Substitutions in a minibinder against an Xre-like antitoxin protein

The target is a bacterial antitoxin Xre-like helix-turn-helix domain-containing protein.

Target sequence: MFGQSIGIQAGKLEDLIVTLKKGLPVSSLNKLCKHMGVPESRLATTVNIAQRTLTRRKLEGRFRPDESERVLRIARLFERAVAVMGSEQSAQQWFQSTGQRPWKENTSGVRRHGTWRSGS

Starting binder sequence: SRRALRQFLRELKELYDAVAAEYREDEKHAGPGNLSPSQERQYASQFSWLERLIASVEARLAQ

Predicted starting complex, target first:
């Protein structure tokens, strides 16, 4: 079931579109932080929401649609990891063990060579 | 379960490709090398994280 980490039910694209057009409640970010076991500041940075913007969104009550899309992207990834690992705790440990430190290679590496391709 | 891991791997690779496409579109609009430092850091962080997750899943599948 998608959306549990941010407190919504989201089955497929049409549900996501409606939610994104309204904008996620700011509480969605807090709920995702608790599920993932990460500080709010780190998650906000990951989804490119400056701290001053976050403070303003908390007064307004909702994220903008573009901000909401980025939060949903991370939530979907975490929820899939929970399904694979069997529990939130195991998924949290996986993210902490594999993504805890920033990779130090330069940004010119954004063009990746490797075995990865779009899946069918 | 290996089936679940293979599905997760496919989704991670699909997400990687989507992020790469977004980066390429942003770079096209801004001109090569003209993305803001904040955008570059955001994309670099996402690519680095996804690469490590993909490698972790592949390692589990190799067991």
């Amino acid at each position: 079931m998608f959306g549990q980490s941010i407190g919504i039910q989201a089955g497929k694209l049409e549900d996501l579109i409606v939610t994104l057009k309204k904008g996620l409640p700011v509480s969605s970010l807090n709920k995702l932080c608790k599920h993932m076991g990460v500080p709010e500041s780190r998650l906000a940075t990951t989804v490119n929401i400056a701290q001053r913007t976050l403070t303003r969104r908390k007064l307004e009550g909702r994220f903008r649609p573009d901000e909401s899309e980025r939060v949903l992207r991370i939530a979907r990834l975490f929820e899939r990891a929970v399904a694979v690992m069997g529990s939130e705790q195991s998924a949290q440990q996986w993210f902490q063990s594999t993504g805890q430190r920033p990779w130090k290679e330069n940004t010119s590496g954004v063009r990746r060579h490797g075995t990865w391709r779009s899946g069918s | 379960s290996r089936r679940a891991l293979r599905q997760f791997l496919r989704e991670l690779k699909e997400l990687y490709d989507a992020v790469a496409a977004e980066y390429r579109e942003d770079e096209k609009h801004a001109g090569p090398g003209n993305l803001s430092p904040s955008q570059e850091r955001q994309y670099a962080s996402q690519f680095s994280w996804l690469e490590r997750l993909i490698a972790s899943v592949e390692a589990r599948l190799a067991q």

All structures and binding outcomes described here are computed by a model, and none has been measured.

(1) Lys13→Tyr, in binder helix 1, leaves predicted binding about the same. The model cannot place the binder reliably with either the charged or the aromatic side chain, so there are no contacts to compare. The starting sequence remains the working design.

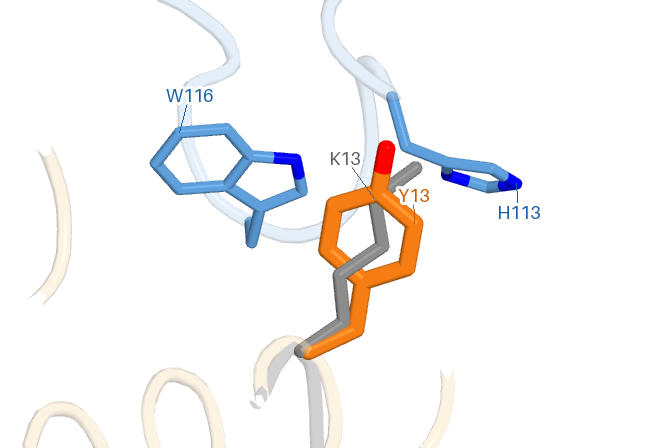
Lys13→Tyr with target His113 and Trp116, the old binder overlaid on the new pose; the old side chain is gray, the new one orange and target residues blue. In every panel, a dashed line is a polar contact in that particular model; only those that persist from model to model count as bonds in the text.

(2) With Asp17→Gly, the candidate comes out level in the prediction. The substitution removes a charge from helix 1 and makes its backbone more flexible, but the binding pose stays uncertain. The working design keeps Asp17.

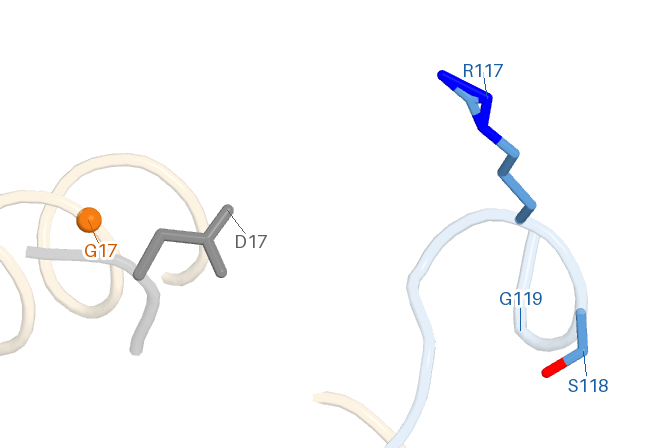
Asp17→Gly, shown with target Arg117, Ser118 and Gly119.

(3) Glu14→Asp makes the binder neither more nor less likely to bind, by the model. This helix 1 side chain becomes shorter while keeping its charge, and neither version has a dependable pose. The substitution is not adopted.

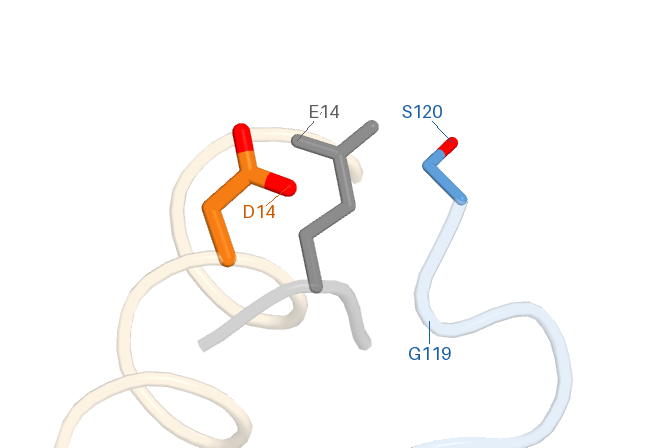
Glu14→Asp, shown with target Gly119 and Ser120.

(4) Gln46→Met, in helix 2, has little effect on the predicted stability of the complex. The methionine is modelled against target Thr46, whereas the starting binder could not be placed, but this contact brings no clear advantage. Gln46 stays.

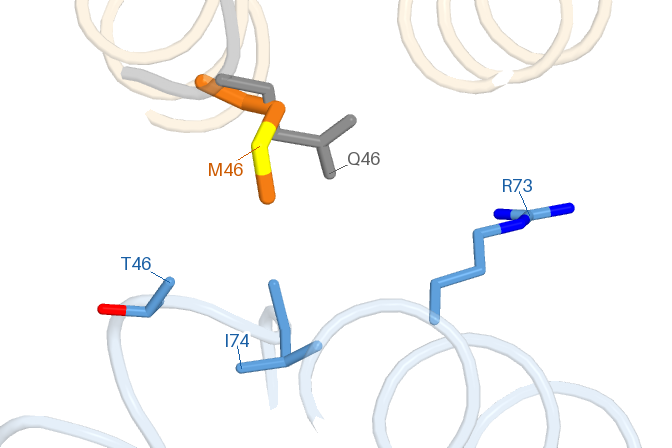
Gln46→Met, shown with target Thr46, Arg73 and Ile74.

(5) Arg24→Gln + Trp49→Tyr + Ile54→Tyr gives a poorer predicted binder. Helix 1 loses a charge, and two hydrophobic residues of helix 2 become tyrosines. With no reliable pose before or after, contacts cannot explain the decline, and no single substitution can be blamed. All three are dropped.

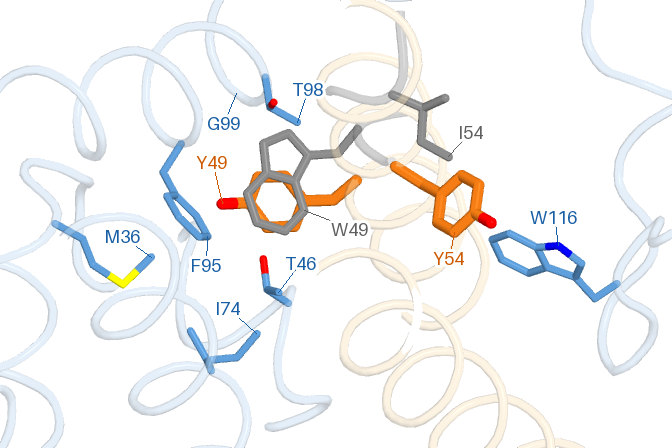
Trp49→Tyr + Ile54→Tyr, with target residues including Thr46, Ile74, Phe95 and Thr98.

(6) Gln42→Arg is predicted to stabilize the complex greatly. The previously uncertain binder now has a defined pose, in which Arg42 of helix 2 lies against target Thr45 and Ala50 and hydrogen-bonds to target Asn48. Arginine reaches farther than glutamine and offers more hydrogen-bond donors, which probably suits this spot, where a target helix runs into a loop. The candidate becomes the working design.

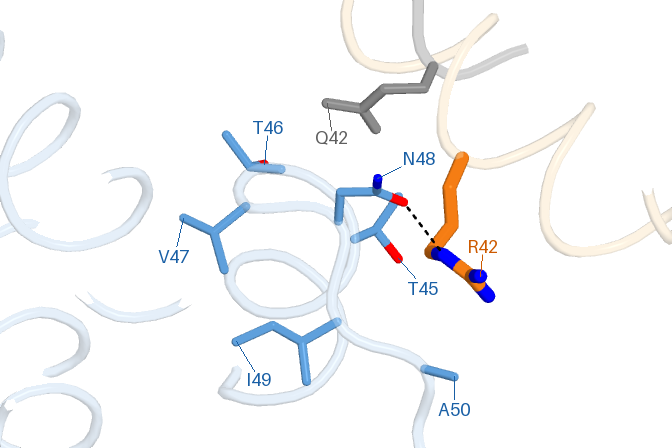
Gln42→Arg, shown with the target segment from Thr45 to Ala50.

(7) The modelled interface improves with Glu11→Asp, in helix 1. Glutamate forms a salt bridge with target Arg80, and aspartate keeps that bridge while also resting against the arginine. The shorter side chain may hold the charge pair more snugly, apparently outweighing the loss of the contact between binder Leu5 and target Val84. Asp11 is carried forward.

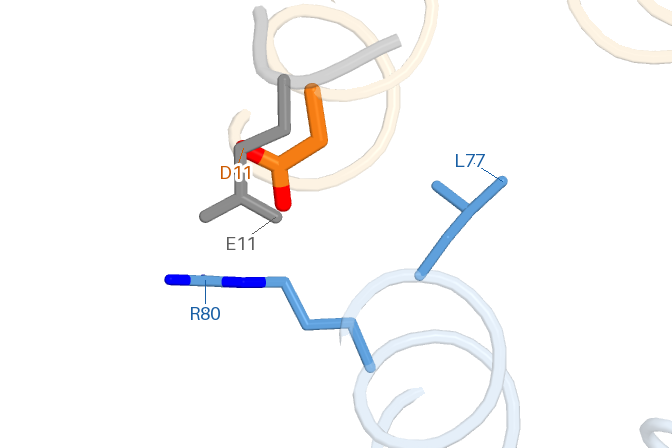
Glu11→Asp, shown with target Leu77 and Arg80.

(8) Arg60→Leu, near the end of helix 2, comes out behind in the prediction. Arginine lies against target Met85 and Trp94, whereas leucine only grazes the tryptophan. Although these partners are hydrophobic, a shorter, branched side chain seems unable to span them. The working design retains Arg60.

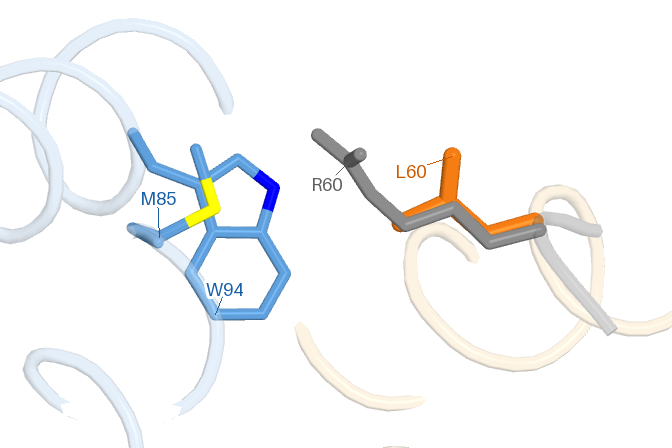
Arg60→Leu, shown with target Met85 and Trp94.

(9) With Tyr16→Glu + Tyr23→Gln + Gln46→His, the candidate is far less likely to bind, by the model. In the working design, Tyr16 and Tyr23 of helix 1 meet target Trp116 and His113, respectively, and Gln46 meets target Thr46. The candidate has no dependable pose at all. Loss of the aromatic contacts, a poor fit for the histidine ring, or both could be responsible. The set is discarded.

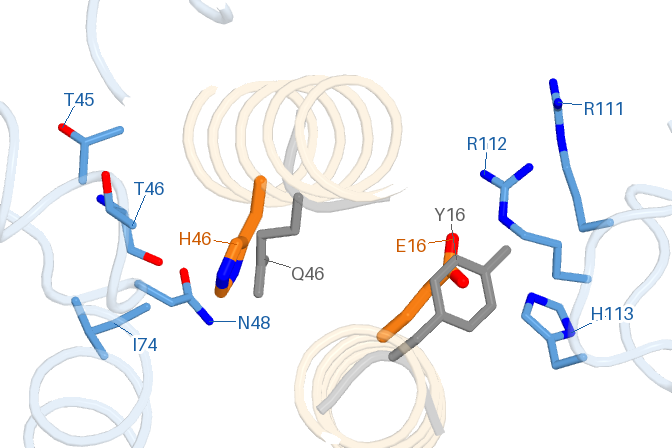
Gln46→His + Tyr16→Glu, with target residues including Thr46, Asn48, Arg112 and His113.

(10) Arg60→Met yields a better predicted binder. Methionine preserves the contacts with target Met85 and Trp94. Elsewhere, binder Leu5 regains target Val84 and binder Ser56 meets target Trp94, while binder Phe8 and Arg52 stop resting against target Phe95 and Thr98, respectively. Taken with candidate 8, this suggests that the patch favors a long, unbranched side chain, preferably an uncharged one. Met60 enters the working design.

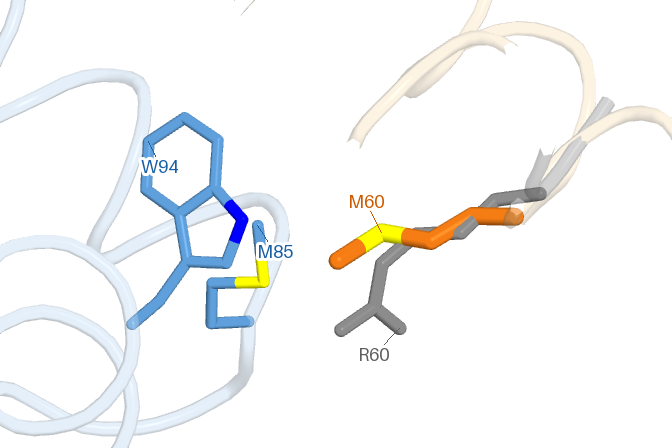
Arg60→Met, shown with target Met85 and Trp94.

(11) The prediction is essentially unmoved by Ala30→Val. Neither residue at this helix 1 position makes a lasting contact with the target, and a new contact between binder Arg52 and target Arg101 brings no evident benefit. Ala30 is kept.

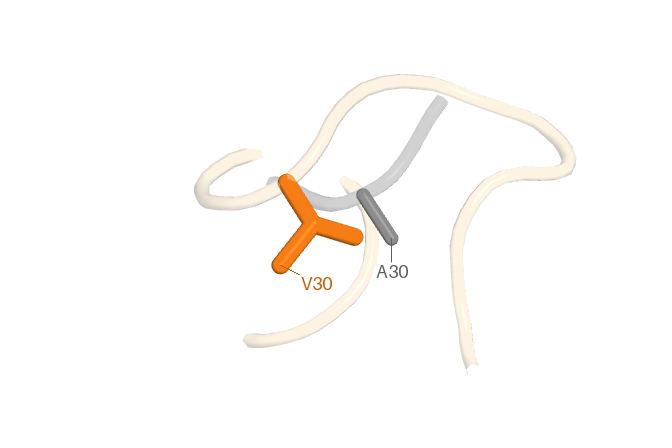
Ala30→Val, with no target residue close enough to be drawn.

(12) Glu58→Val is predicted to destabilize the complex. Neither side chain engages the target consistently, although binder Leu5 loses its contact with target Val84. Valine's low helix propensity might disturb helix 2, but the contacts offer no direct explanation. The working design is unchanged.

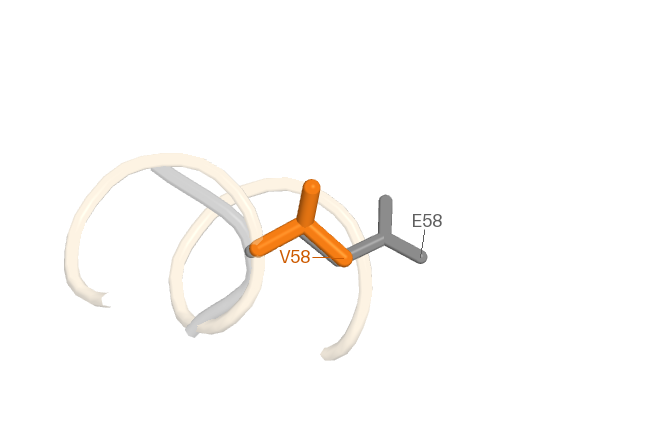
Glu58→Val, with the old binder overlaid on the new pose and no target residue near enough to show.

(13) Arg24→Lys produces a comparable predicted binder. The exchange keeps a positive charge on helix 1, and neither residue has a regular partner on the target, which fits the neutral result. Arg24 remains.

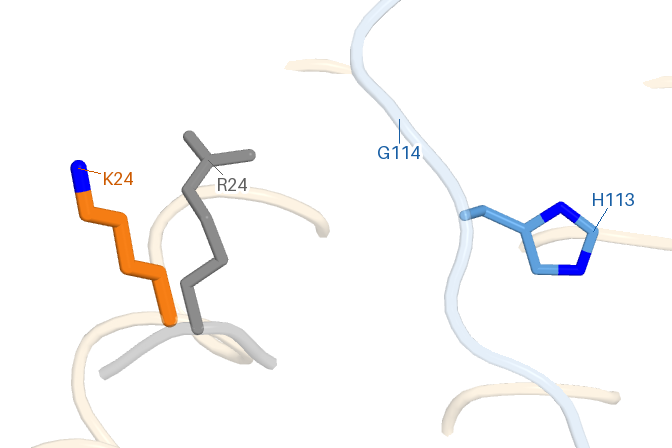
Arg24→Lys, shown with target His113 and Gly114.

(14) With Phe8→Leu, the modelled interface deteriorates sharply. The phenylalanine of helix 1 sits among target Leu77, Arg80, Ala81, Val84 and Trp94, and leucine reaches all of these except Arg80. Elsewhere, binder Glu22 switches its salt bridge from target Arg73 to Arg70, binder Trp49 leaves target Gly99, and binder Arg52 settles against target Thr98. The smaller side chain probably underfills a largely hydrophobic pocket and lets the binder shift. Phe8 is retained.

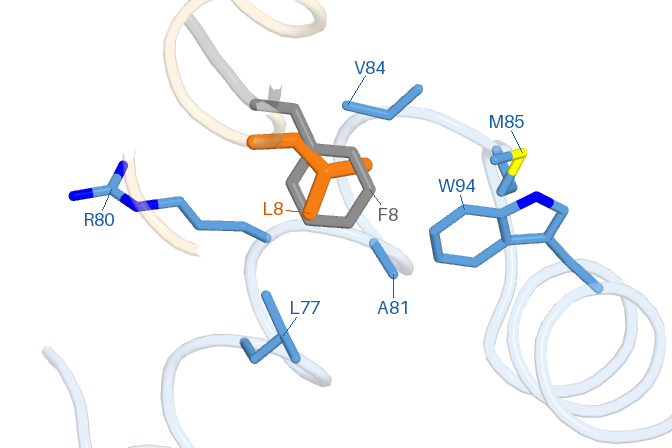
Phe8→Leu, shown with target Leu77, Arg80, Ala81, Val84, Met85 and Trp94.

(15) Arg10→Lys + Ser38→Asp + Ser45→Ala comes out ahead in the prediction. Position 10, in helix 1, has no persistent target contact before or after. In helix 2, Asp38 gains a faint contact with target Ala50, and Ala45 brushes target Thr45 as the serine does. These contacts hardly explain the gain. Alanine, or an aspartate near the start of a helix, could favor the helical fold, but the individual effects are not separated. All three substitutions join the working design.

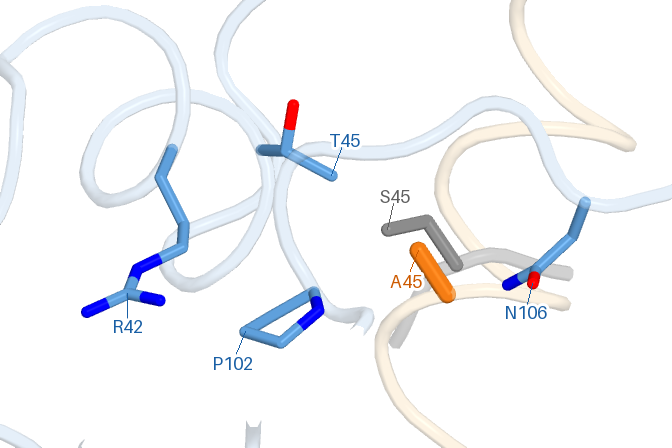
Binder Ser45→Ala, shown with the target's Arg42, Thr45, Pro102 and Asn106.

(16) Arg42→Gln, a return to the starting residue, makes a much poorer predicted binder. Arginine lies along target Thr45, Asn48, Ile49 and Ala50 and hydrogen-bonds to Asn48, whereas glutamine only skims Asn48. Binder Arg52 also loses its hydrogen bond to the backbone of target Thr98, and a new contact between binder Asp17 and target Thr115 does not make up the difference. Like candidate 6, this points to binder Arg42 as an anchor, and it stays.

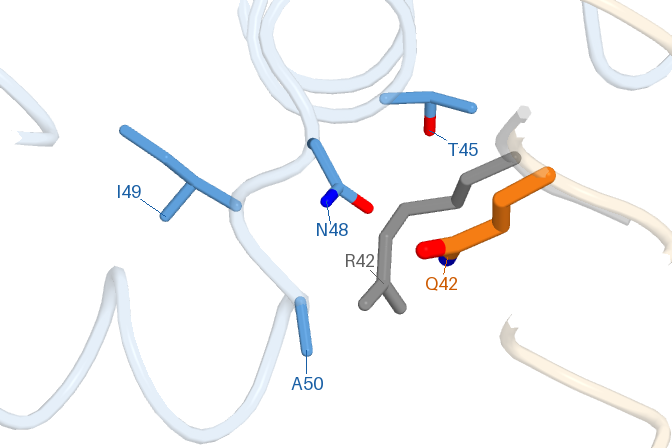
Arg42→Gln, shown with target Thr45, Asn48, Ile49 and Ala50.

(17) After Gln46→Asn, the candidate is about as likely to bind, by the model. Asparagine keeps the contact with target Thr46 and adds hydrogen bonds to the backbone of target Thr45 and Thr46. Binder Asp17 also meets target Thr115 and hydrogen-bonds to the backbone of target Trp116. The extra polar contacts may do little more than replace bonds to water. The substitution is not carried forward.

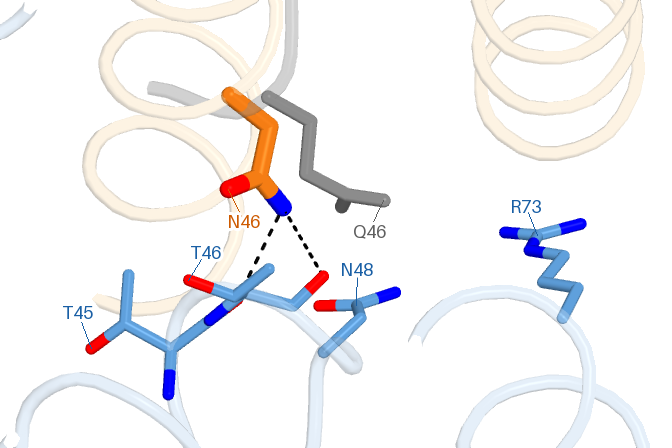
Gln46→Asn, shown with target Thr45, Thr46, Asn48 and Arg73.

(18) Leu12→Phe, in helix 1, is predicted to destabilize the complex. Leucine contacts target Leu77, and phenylalanine extends to target Trp94 and Phe95 as well. Binder Asp11 and Leu15 gain contact with target Leu77, but binder Phe8 loses it, and the salt bridge from binder Glu22 to target Arg73 breaks. The larger ring appears to win its contacts by disturbing the fit around it. The working design keeps Leu12.

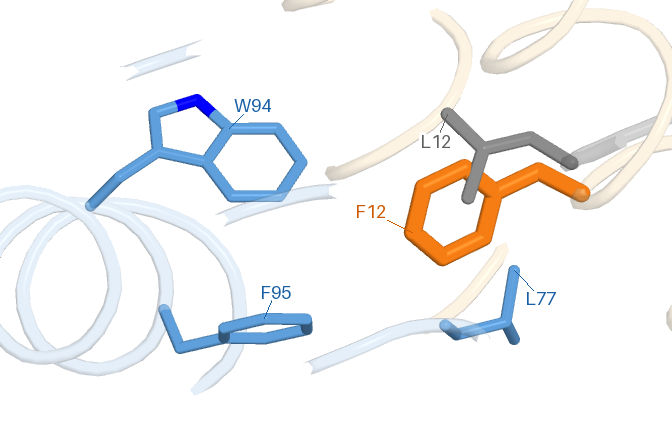
Leu12→Phe, shown with target Leu77, Trp94 and Phe95.

(19) Phe47→Leu falls far behind in the prediction. Neither residue at this helix 2 position is in sustained contact with the target, so the interface contacts do not account for the drop. The ring may instead support the binder's own fold. The candidate is set aside.

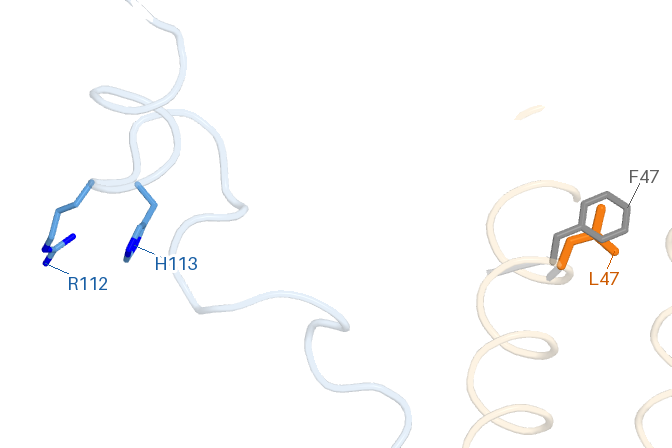
Phe47→Leu, shown with target Arg112 and His113.

The best design overall is candidate 15, which carries Arg10→Lys + Glu11→Asp + Ser38→Asp + Gln42→Arg + Ser45→Ala + Arg60→Met. It is a far better predicted binder than the starting sequence, and its interface is modelled with confidence.

Final binder sequence: SRRALRQFLKDLKELYDAVAAEYREDEKHAGPGNLSPDQERRYAAQFSWLERLIASVEAMLAQ

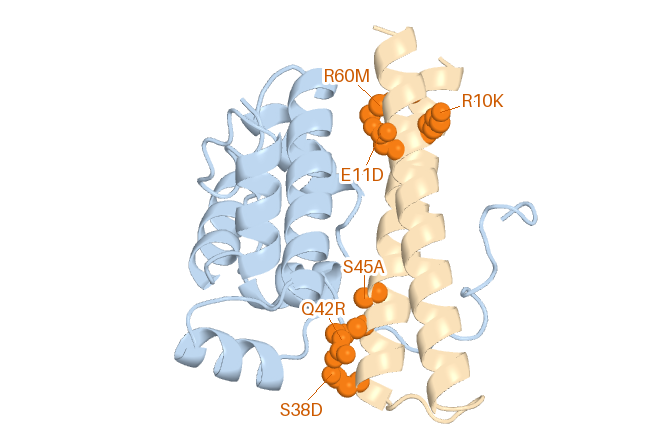
The whole final complex, with the target in pale blue, the binder in pale orange and side chains that differ from the start as orange spheres.

Against this target, the predictions most clearly favor arginine at binder position 42, where it lies against target Thr45 and the Asn48–Ala50 loop and hydrogen-bonds to Asn48. Glutamine is a far poorer choice in both backgrounds examined. Binder Tyr43 supplies another hydrogen bond to the same asparagine, and binder position 46 accepts either glutamine or asparagine against target Thr46.

The predictions also favor well-fitted nonpolar side chains over the target's hydrophobic helical surface. On binder helix 1, this means an aromatic ring at position 8, among target Leu77, Arg80, Ala81, Val84 and Trp94, and leucine rather than phenylalanine at position 12. Binder Leu5 and Leu15 flank these residues, meeting target Val84 and Arg73. On helix 2, position 60 does best with a long, flexible methionine across target Met85 and Trp94. Binder Trp49 lies against target Thr46, Ile74, Phe95 and Gly99, and binder Leu53, Ser56 and Val57 gather around target Trp94, although none of these is varied alone.

Acidic binder residues complement the target's arginines in the model: position 11, preferably aspartate, pairs with target Arg80, and Glu22 pairs with target Arg73. The predictions argue against shortening binder Arg42, enlarging Leu12, placing leucine at position 8 or 60, and making the combined substitutions of candidates 5 and 9. They also disfavor Phe47→Leu and Glu58→Val, so a residue without a lasting target contact is not necessarily free to change. Overall, they favor side chains whose length and shape suit each site, and added contacts alone do not ensure a better predicted binder.